Researcher: The site on our target, a bacterial thioesterase domain-containing protein, is mostly beta strand, with polar and charged side chains among the hydrophobic ones. How does a binder repay those polar groups for the water it displaces?

The target sequence is: MESLAFLERETLDRTLGVRYLKLEKEEVIAELEVTPRVHQPFGFLHGGATVALAESVASVGGFLNAPEGHAAFGLEINCNHIRKKQAGTIRAVGRPLHLGRTTQVWEVKVYDEEGRLVAASRCTLAVVPLERQA

The starting minibinder, 74 residues long, is: GFLKKVLKIAKKTIKETAKDALEALEKDEDPDEPYEATIIFNLSPDGSGPSIVLNFVLKNKKEAIEFFKAIIAQ

Folding the sequences together gives this model.
Amino acid sequence: MESLAFLERETLDRTLGVRYLKLEKEEVIAELEVTPRVHQPFGFLHGGATVALAESVASVGGFLNAPEGHAAFGLEINCNHIRKKQAGTIRAVGRPLHLGRTTQVWEVKVYDEEGRLVAASRCTLAVVPLERQA
Amino acid sequence: GFLKKVLKIAKKTIKETAKDALEALEKDEDPDEPYEATIIFNLSPDGSGPSIVLNFVLKNKKEAIEFFKAIIAQ
């Protein structure tokens, strides 16, 4: 766990109100509060906000597992939206399915306060060098 | 390169998303609810380039099952 100061930058996570609860190599957990700012026009949690939360969780997990001098960037994320949500909190729990040298795969499941599945996601990350190589 | 890597996983990801959707739909007891799935592909490793977003919006369980079965059969 080198530096996680980048999580404090003014980014989409901050705009959505993403709050990290656990930051470990084998599990990353974050939440966001479902308010009108993350609703779609009919008053339900916007699927895009859910996907953004899932991708952020996977990306942080990827960073924690990337070798020194490397970063993990998203190649693809998929998300099946299972349950509607209008208010309260959603919690995303990310766990690695594959931690390869050049590729990682993360599973991110998103739950409501009662532990019911709101969304299920997988994210594929590329592991790439952070700096230009001579 | 990177784009080639993304394109290689695109076909696999679409089929895997369909399989996951079918599993979720088999457990779903609400036959009239719409089903949604999202896939995003990033075409640049640092997120600075374009993305492809696929949204699957199916109006009920029956149509979602038929659609995802057809995807898997490809």

Modeller: It begins by pairing its first strand with the target's backbone at L75, I77, C79 and H81, and laying its first helix over the neighbouring side chains. All structures and outcomes here are computed from comparisons of predicted interfaces, not measured. Each variant mutates the binder and is judged against the parent, the best design so far.

Researcher: If E36H is made, is the result a stronger or weaker predicted binder?

Modeller: Weaker, by prediction. In the parent, E36 pairs backbone to backbone with target H81 and rests against it. With histidine, the binder has no reliable placement. Backbone pairing needs no particular side chain, so that bond alone doesn't explain the loss.

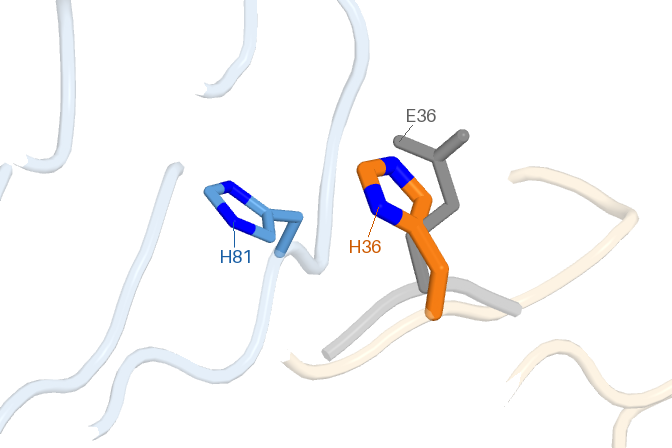
E36H beside target H81, with the old side chain gray, the new one orange and target residues blue. In every panel, a dashed line is a polar contact in that particular model; a bond that most other predictions lack is treated as absent in the text.

Researcher: Does A21S reduce the binder's predicted affinity?

Modeller: Yes, it does, and the modelled complex becomes uncertain. A21, in the first helix, only grazes target N80. Serine favors helices less than alanine does, which may contribute.

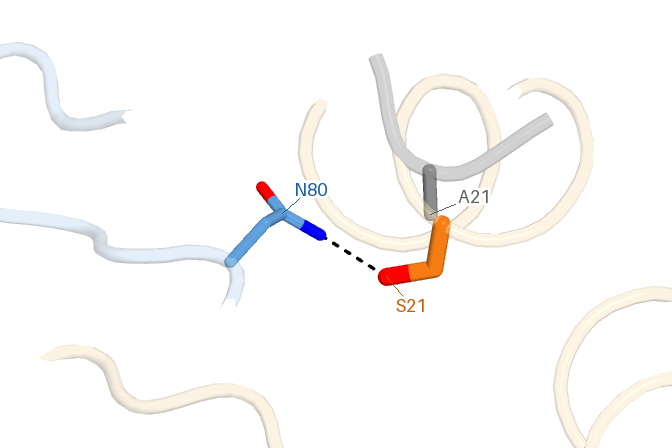
A21S beside target N80.

Researcher: Will the target be bound less tightly after D20Q, Y35L and I40R?

Modeller: Yes, less tightly in the prediction, with no dependable pose. The parent's helical D20 forms a salt bridge with target R122. On the strand, Y35 hydrogen-bonds to target N80, and I40 lies against target I77. The mutations remove a negative charge and a hydroxyl and put a charge at a hydrophobic contact, so any could be responsible.

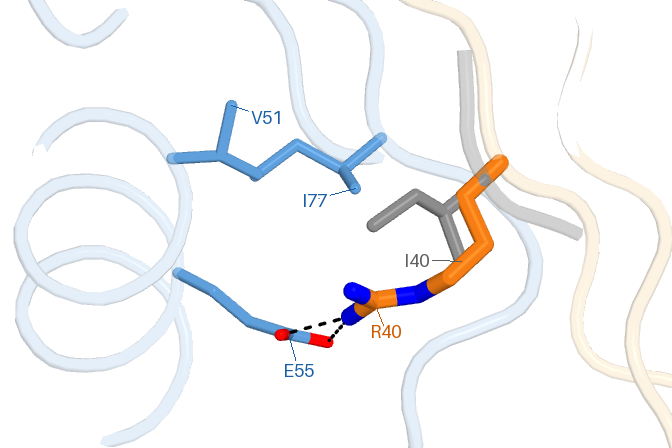
I40R with target V51, E55 and I77.

Researcher: If we make A21K, do we lose affinity?

Modeller: Yes, predicted affinity falls, and no convincing complex emerges. A long, charged lysine replaces the methyl group near target N80. Perhaps this part of the helix suits a compact, nonpolar side chain.

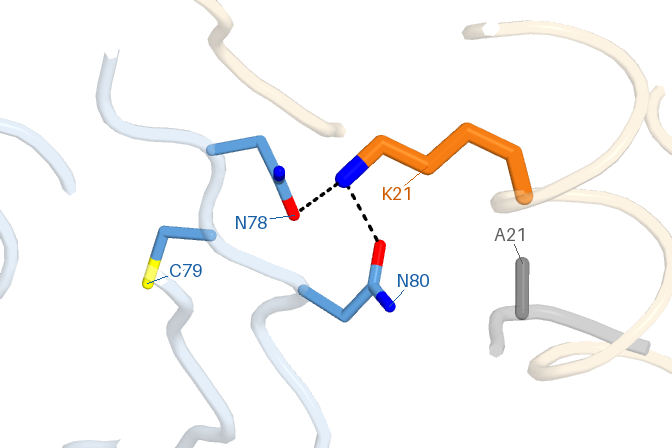
A21K with target N78, C79 and N80.

Researcher: Is predicted binding better after E36L, or not?

Modeller: Not. It's worse, and the binder's position is unresolved. Leucine generally suits strands, yet like histidine it fails to stand in for glutamate against target H81. Hydrophobic bulk seems to offer nothing here.

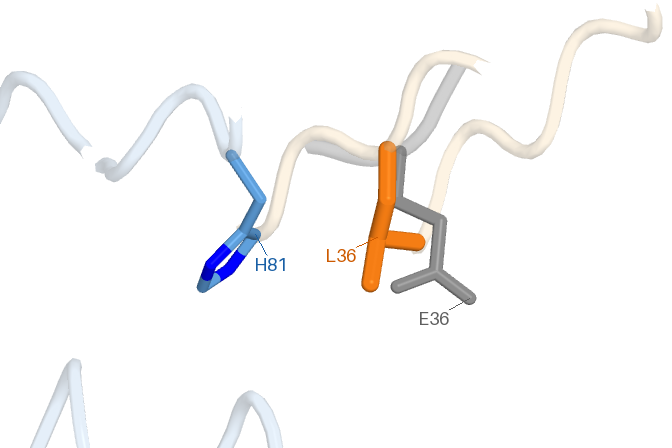
E36L beside target H81.

Researcher: With T13R and T17K, would you call the result stronger or weaker?

Modeller: Weaker, as computed, with no trustworthy pose. Both helical threonines touch target N78, and T13 also touches target E76. Long cations might crowd that surface or repel target R122, but their effects can't be separated.

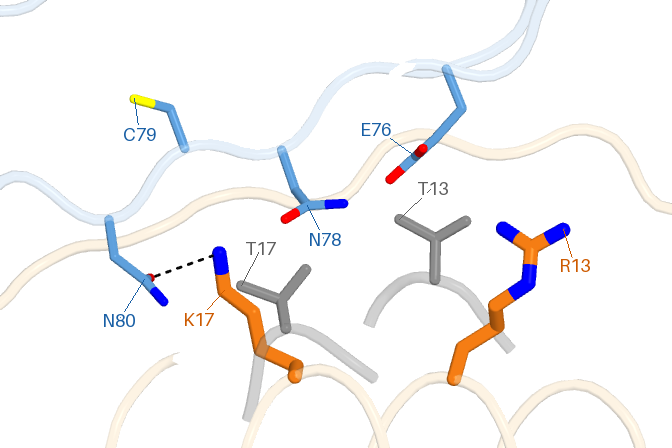
T13R and T17K with target E76, N78, C79 and N80.

Researcher: Do F2E and A37L reduce affinity for the target?

Modeller: Yes, they reduce the expected affinity and leave the docking uncertain. F2, early in the helix, covers target L75, while A37 on the strand meets target N80. Glutamate is a poor partner for a hydrophobic patch, and leucine may be too large at 37. Either could account for it.

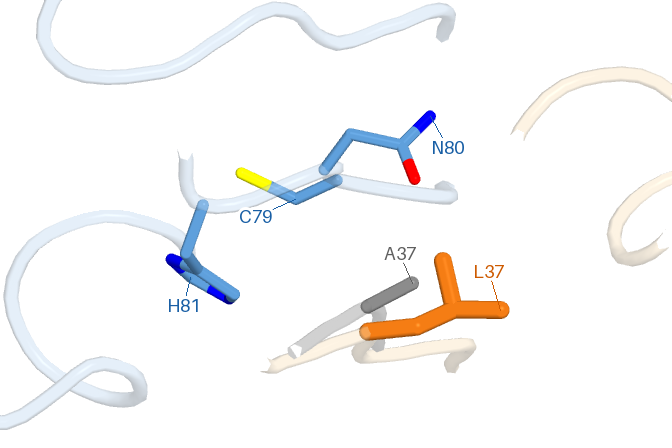
A37L with target C79, N80 and H81.

Researcher: Will the target be held less tightly after E33D?

Modeller: No, more tightly, the prediction says, so this becomes the parent. E33, in a loop, leans on target K84 and forms a salt bridge with it. Aspartate keeps the bridge without the packing. Its shorter side chain may cost less freedom to hold in place.

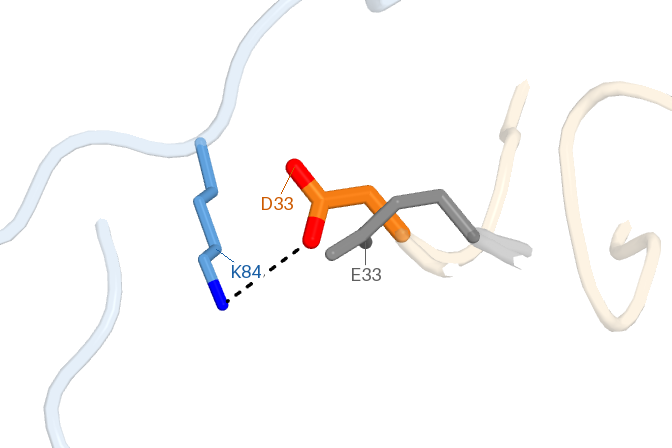
E33D beside target K84.

Researcher: If we make F68N, do we lose affinity?

Modeller: No, we gain predicted affinity, and the mutation is carried forward. F68, in the second helix, hardly reaches target N80, whereas asparagine hydrogen-bonds to it, plausibly a better match for that amide. Elsewhere, binder A10, T13 and I14 gain packing against target E76, R122 and N78 respectively. T13 leaves target E76, while target N80 loses its packing with A37 and a backbone hydrogen bond with T17. The benefit may come partly from this rearrangement.

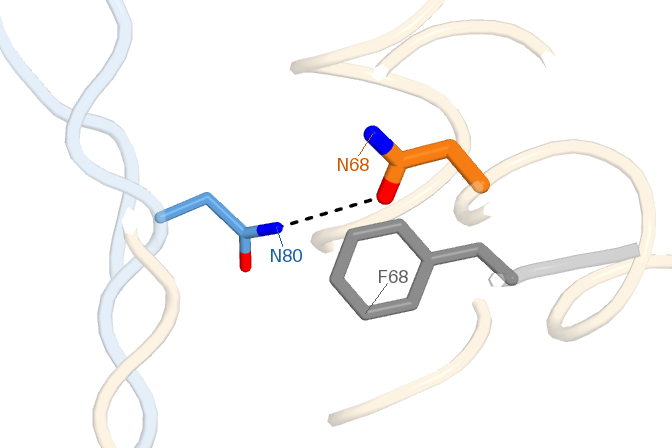
F68N beside target N80.

Researcher: Is binding better after A10H, T17Y and D28Y, or not?

Modeller: Not. It's predicted to be far worse, with no credible placement. In the parent, A10 sits against target E76, T17 hydrogen-bonds to target N78 and R122, and loop residue D28 forms a salt bridge with target R83. Rings could overcrowd the helix face, and tyrosine at 28 removes the charge, but no single mutation can be blamed.

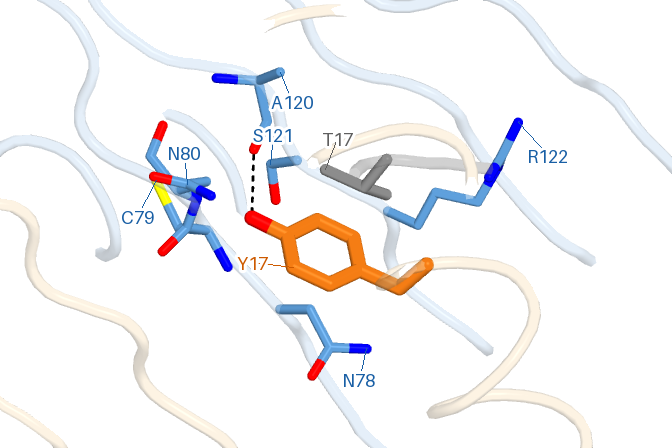
T17Y with target N78, C79, N80, A120, S121 and R122.

Researcher: Would D28E give a stronger or weaker binder?

Modeller: Neither; modelled binding is comparable, so the parent stays. Both acids reach target R83. Binder D33 picks up a salt bridge to target K84, while D20 and P34 lose packing with target K109 and K84 respectively. The loop appears to tolerate either length of acid.

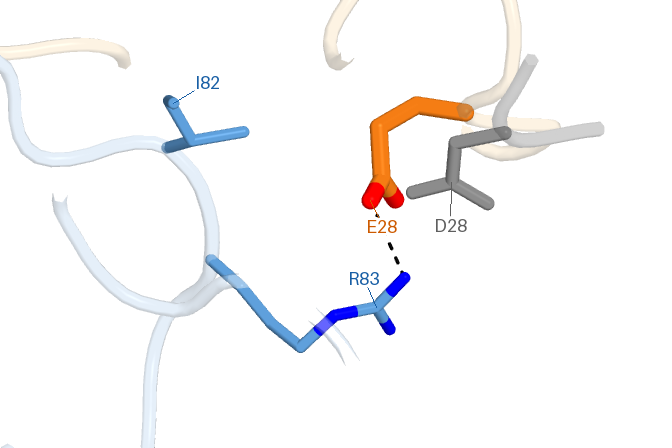
D28E with target I82 and R83.

Researcher: Do E29G and E36G reduce the binder's affinity?

Modeller: No, they raise its predicted affinity, and both are kept. Loop position 29 has no persistent target contact before or after. G36 gives up packing against target H81 but preserves the backbone bond. D33 gains its salt bridge to target K84, although A21, A24 and P34 lose contact with target I82, L117 and K84 respectively. The side chain at 36 looks dispensable in this pair, but the contacts don't clearly explain the gain.

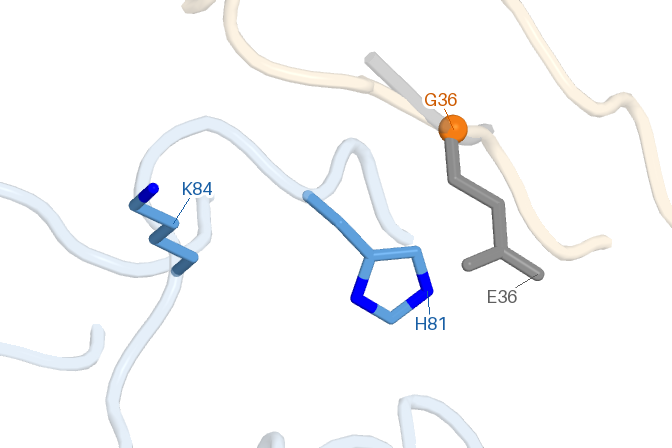
E36G with target H81 and K84.

Researcher: Will the target be bound less tightly after A10R?

Modeller: Yes, less tightly, as modelled. Arginine touches target E76 as alanine does, but forms no salt bridge with it. Target R122 gains a salt bridge with binder E16 while losing hydrogen bonds with E16 and T17, and binder I9 meets target T103. The larger residue may disturb that polar network without earning a charge pair of its own.

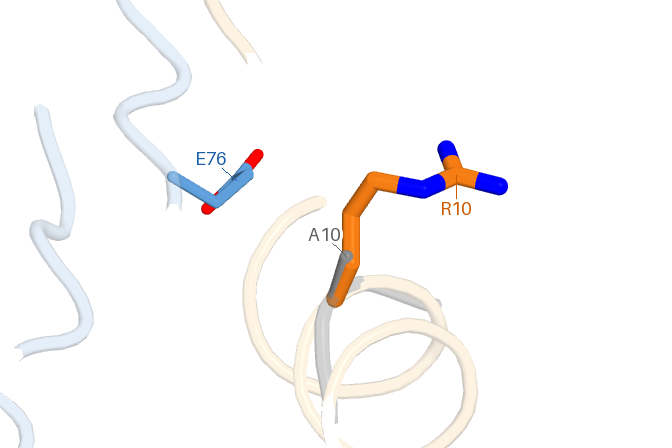
A10R beside target E76.

Researcher: If we make A18N, L25I and F41A, do we lose affinity?

Modeller: No, computed affinity rises, and all three enter the parent. In the first helix, A18 only brushes target N80, but N18 hydrogen-bonds to it as N68 lets go. I25 keeps leucine's contact with target I82, and on the strand A41 still touches target E76 without the ring. A21 and A24 regain target I82 and L117, while I39 and N42 lose packing with target N78 and L75. A better-placed amide or less bulk beside the target's acid could help, but neither is isolated.

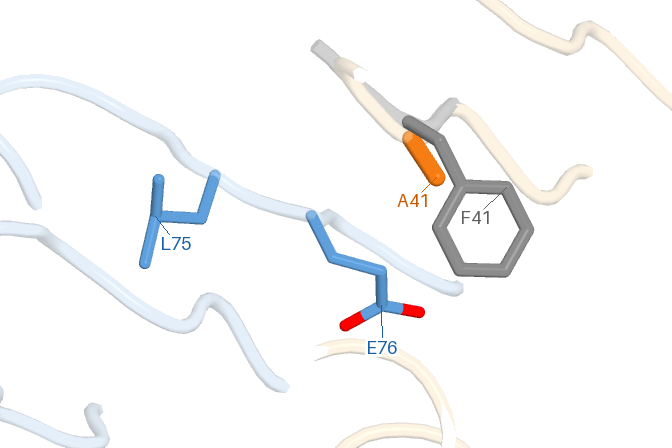
F41A with target L75 and E76.

Researcher: Is binding better after I52L, or not?

Modeller: Not better; essentially unchanged in the prediction, so I52 stays. Neither side chain makes lasting target contact from the second strand. Binder A24 slips off target L117 at no evident cost.

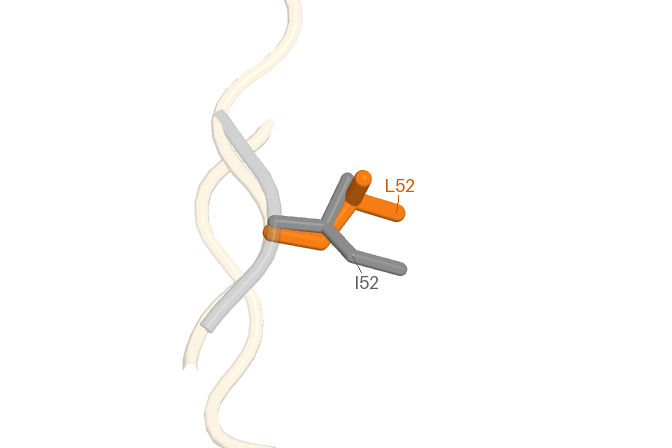
I52L, with no target residue near enough to draw.

Researcher: With A21M, G36N and I40Y, is the result stronger or weaker?

Modeller: Weaker, by prediction, so the parent stands. M21 still touches target N80 and I82, N36 adds packing to the backbone bond with target H81, and Y40 retains both kinds of contact with target I77. Binder K5 and T17 gain contact with target T103 and N80. However, I25 leaves target I82, T17 leaves target S121, and E16 loses its backbone hydrogen bond with target R122. All three mutations add bulk, which together may unseat the helix.

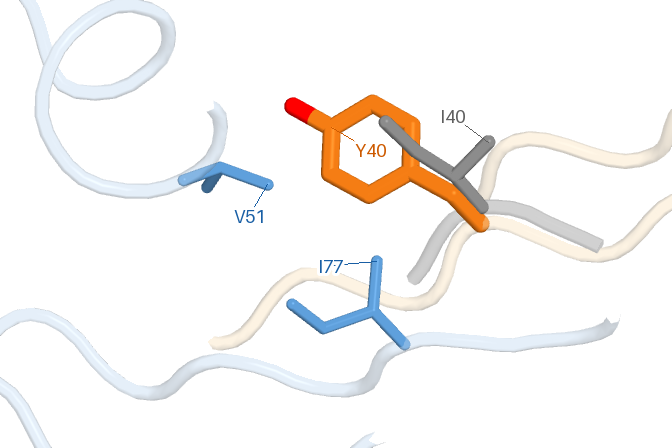
I40Y with target V51 and I77.

Researcher: Which design comes out best overall?

Modeller: The one carrying A18N, L25I, E29G, E33D, E36G, F41A and F68N. It is predicted to bind far better than the start, with a confidently modelled interface.

Its sequence is: GFLKKVLKIAKKTIKETNKDALEAIEKDGDPDDPYGATIIANLSPDGSGPSIVLNFVLKNKKEAIEFNKAIIAQ

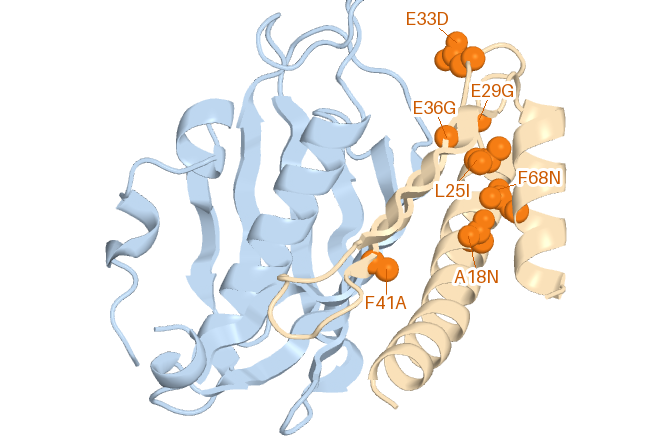
The final complex, with the target pale blue, the binder pale orange and side chains that differ from the start as orange spheres.

Researcher: What does this target want from a binder?

Modeller: The predictions favor a strand whose positions 36, 38, 40 and 42 pair with the backbone of target H81, C79, I77 and L75. Hydrophobic side chains flank the polar centre: F2 and V6 on target L75, I40 on target I77, and A24, I25 and Y35 around target I82.

In that centre they favor short hydrogen-bonding residues, with T13 and T17 at target N78 and an asparagine at target N80. Acids meet the target's positive charges: E16 and D20 at R122, either acid at 28 for R83, and preferably aspartate at 33 for K84.

They favor keeping alanine at 10 and 21, and disfavor histidine or leucine at 36. Bulk at 13 and 17 and charge at 2 and 40 also look best avoided, though that evidence comes only from combined mutations.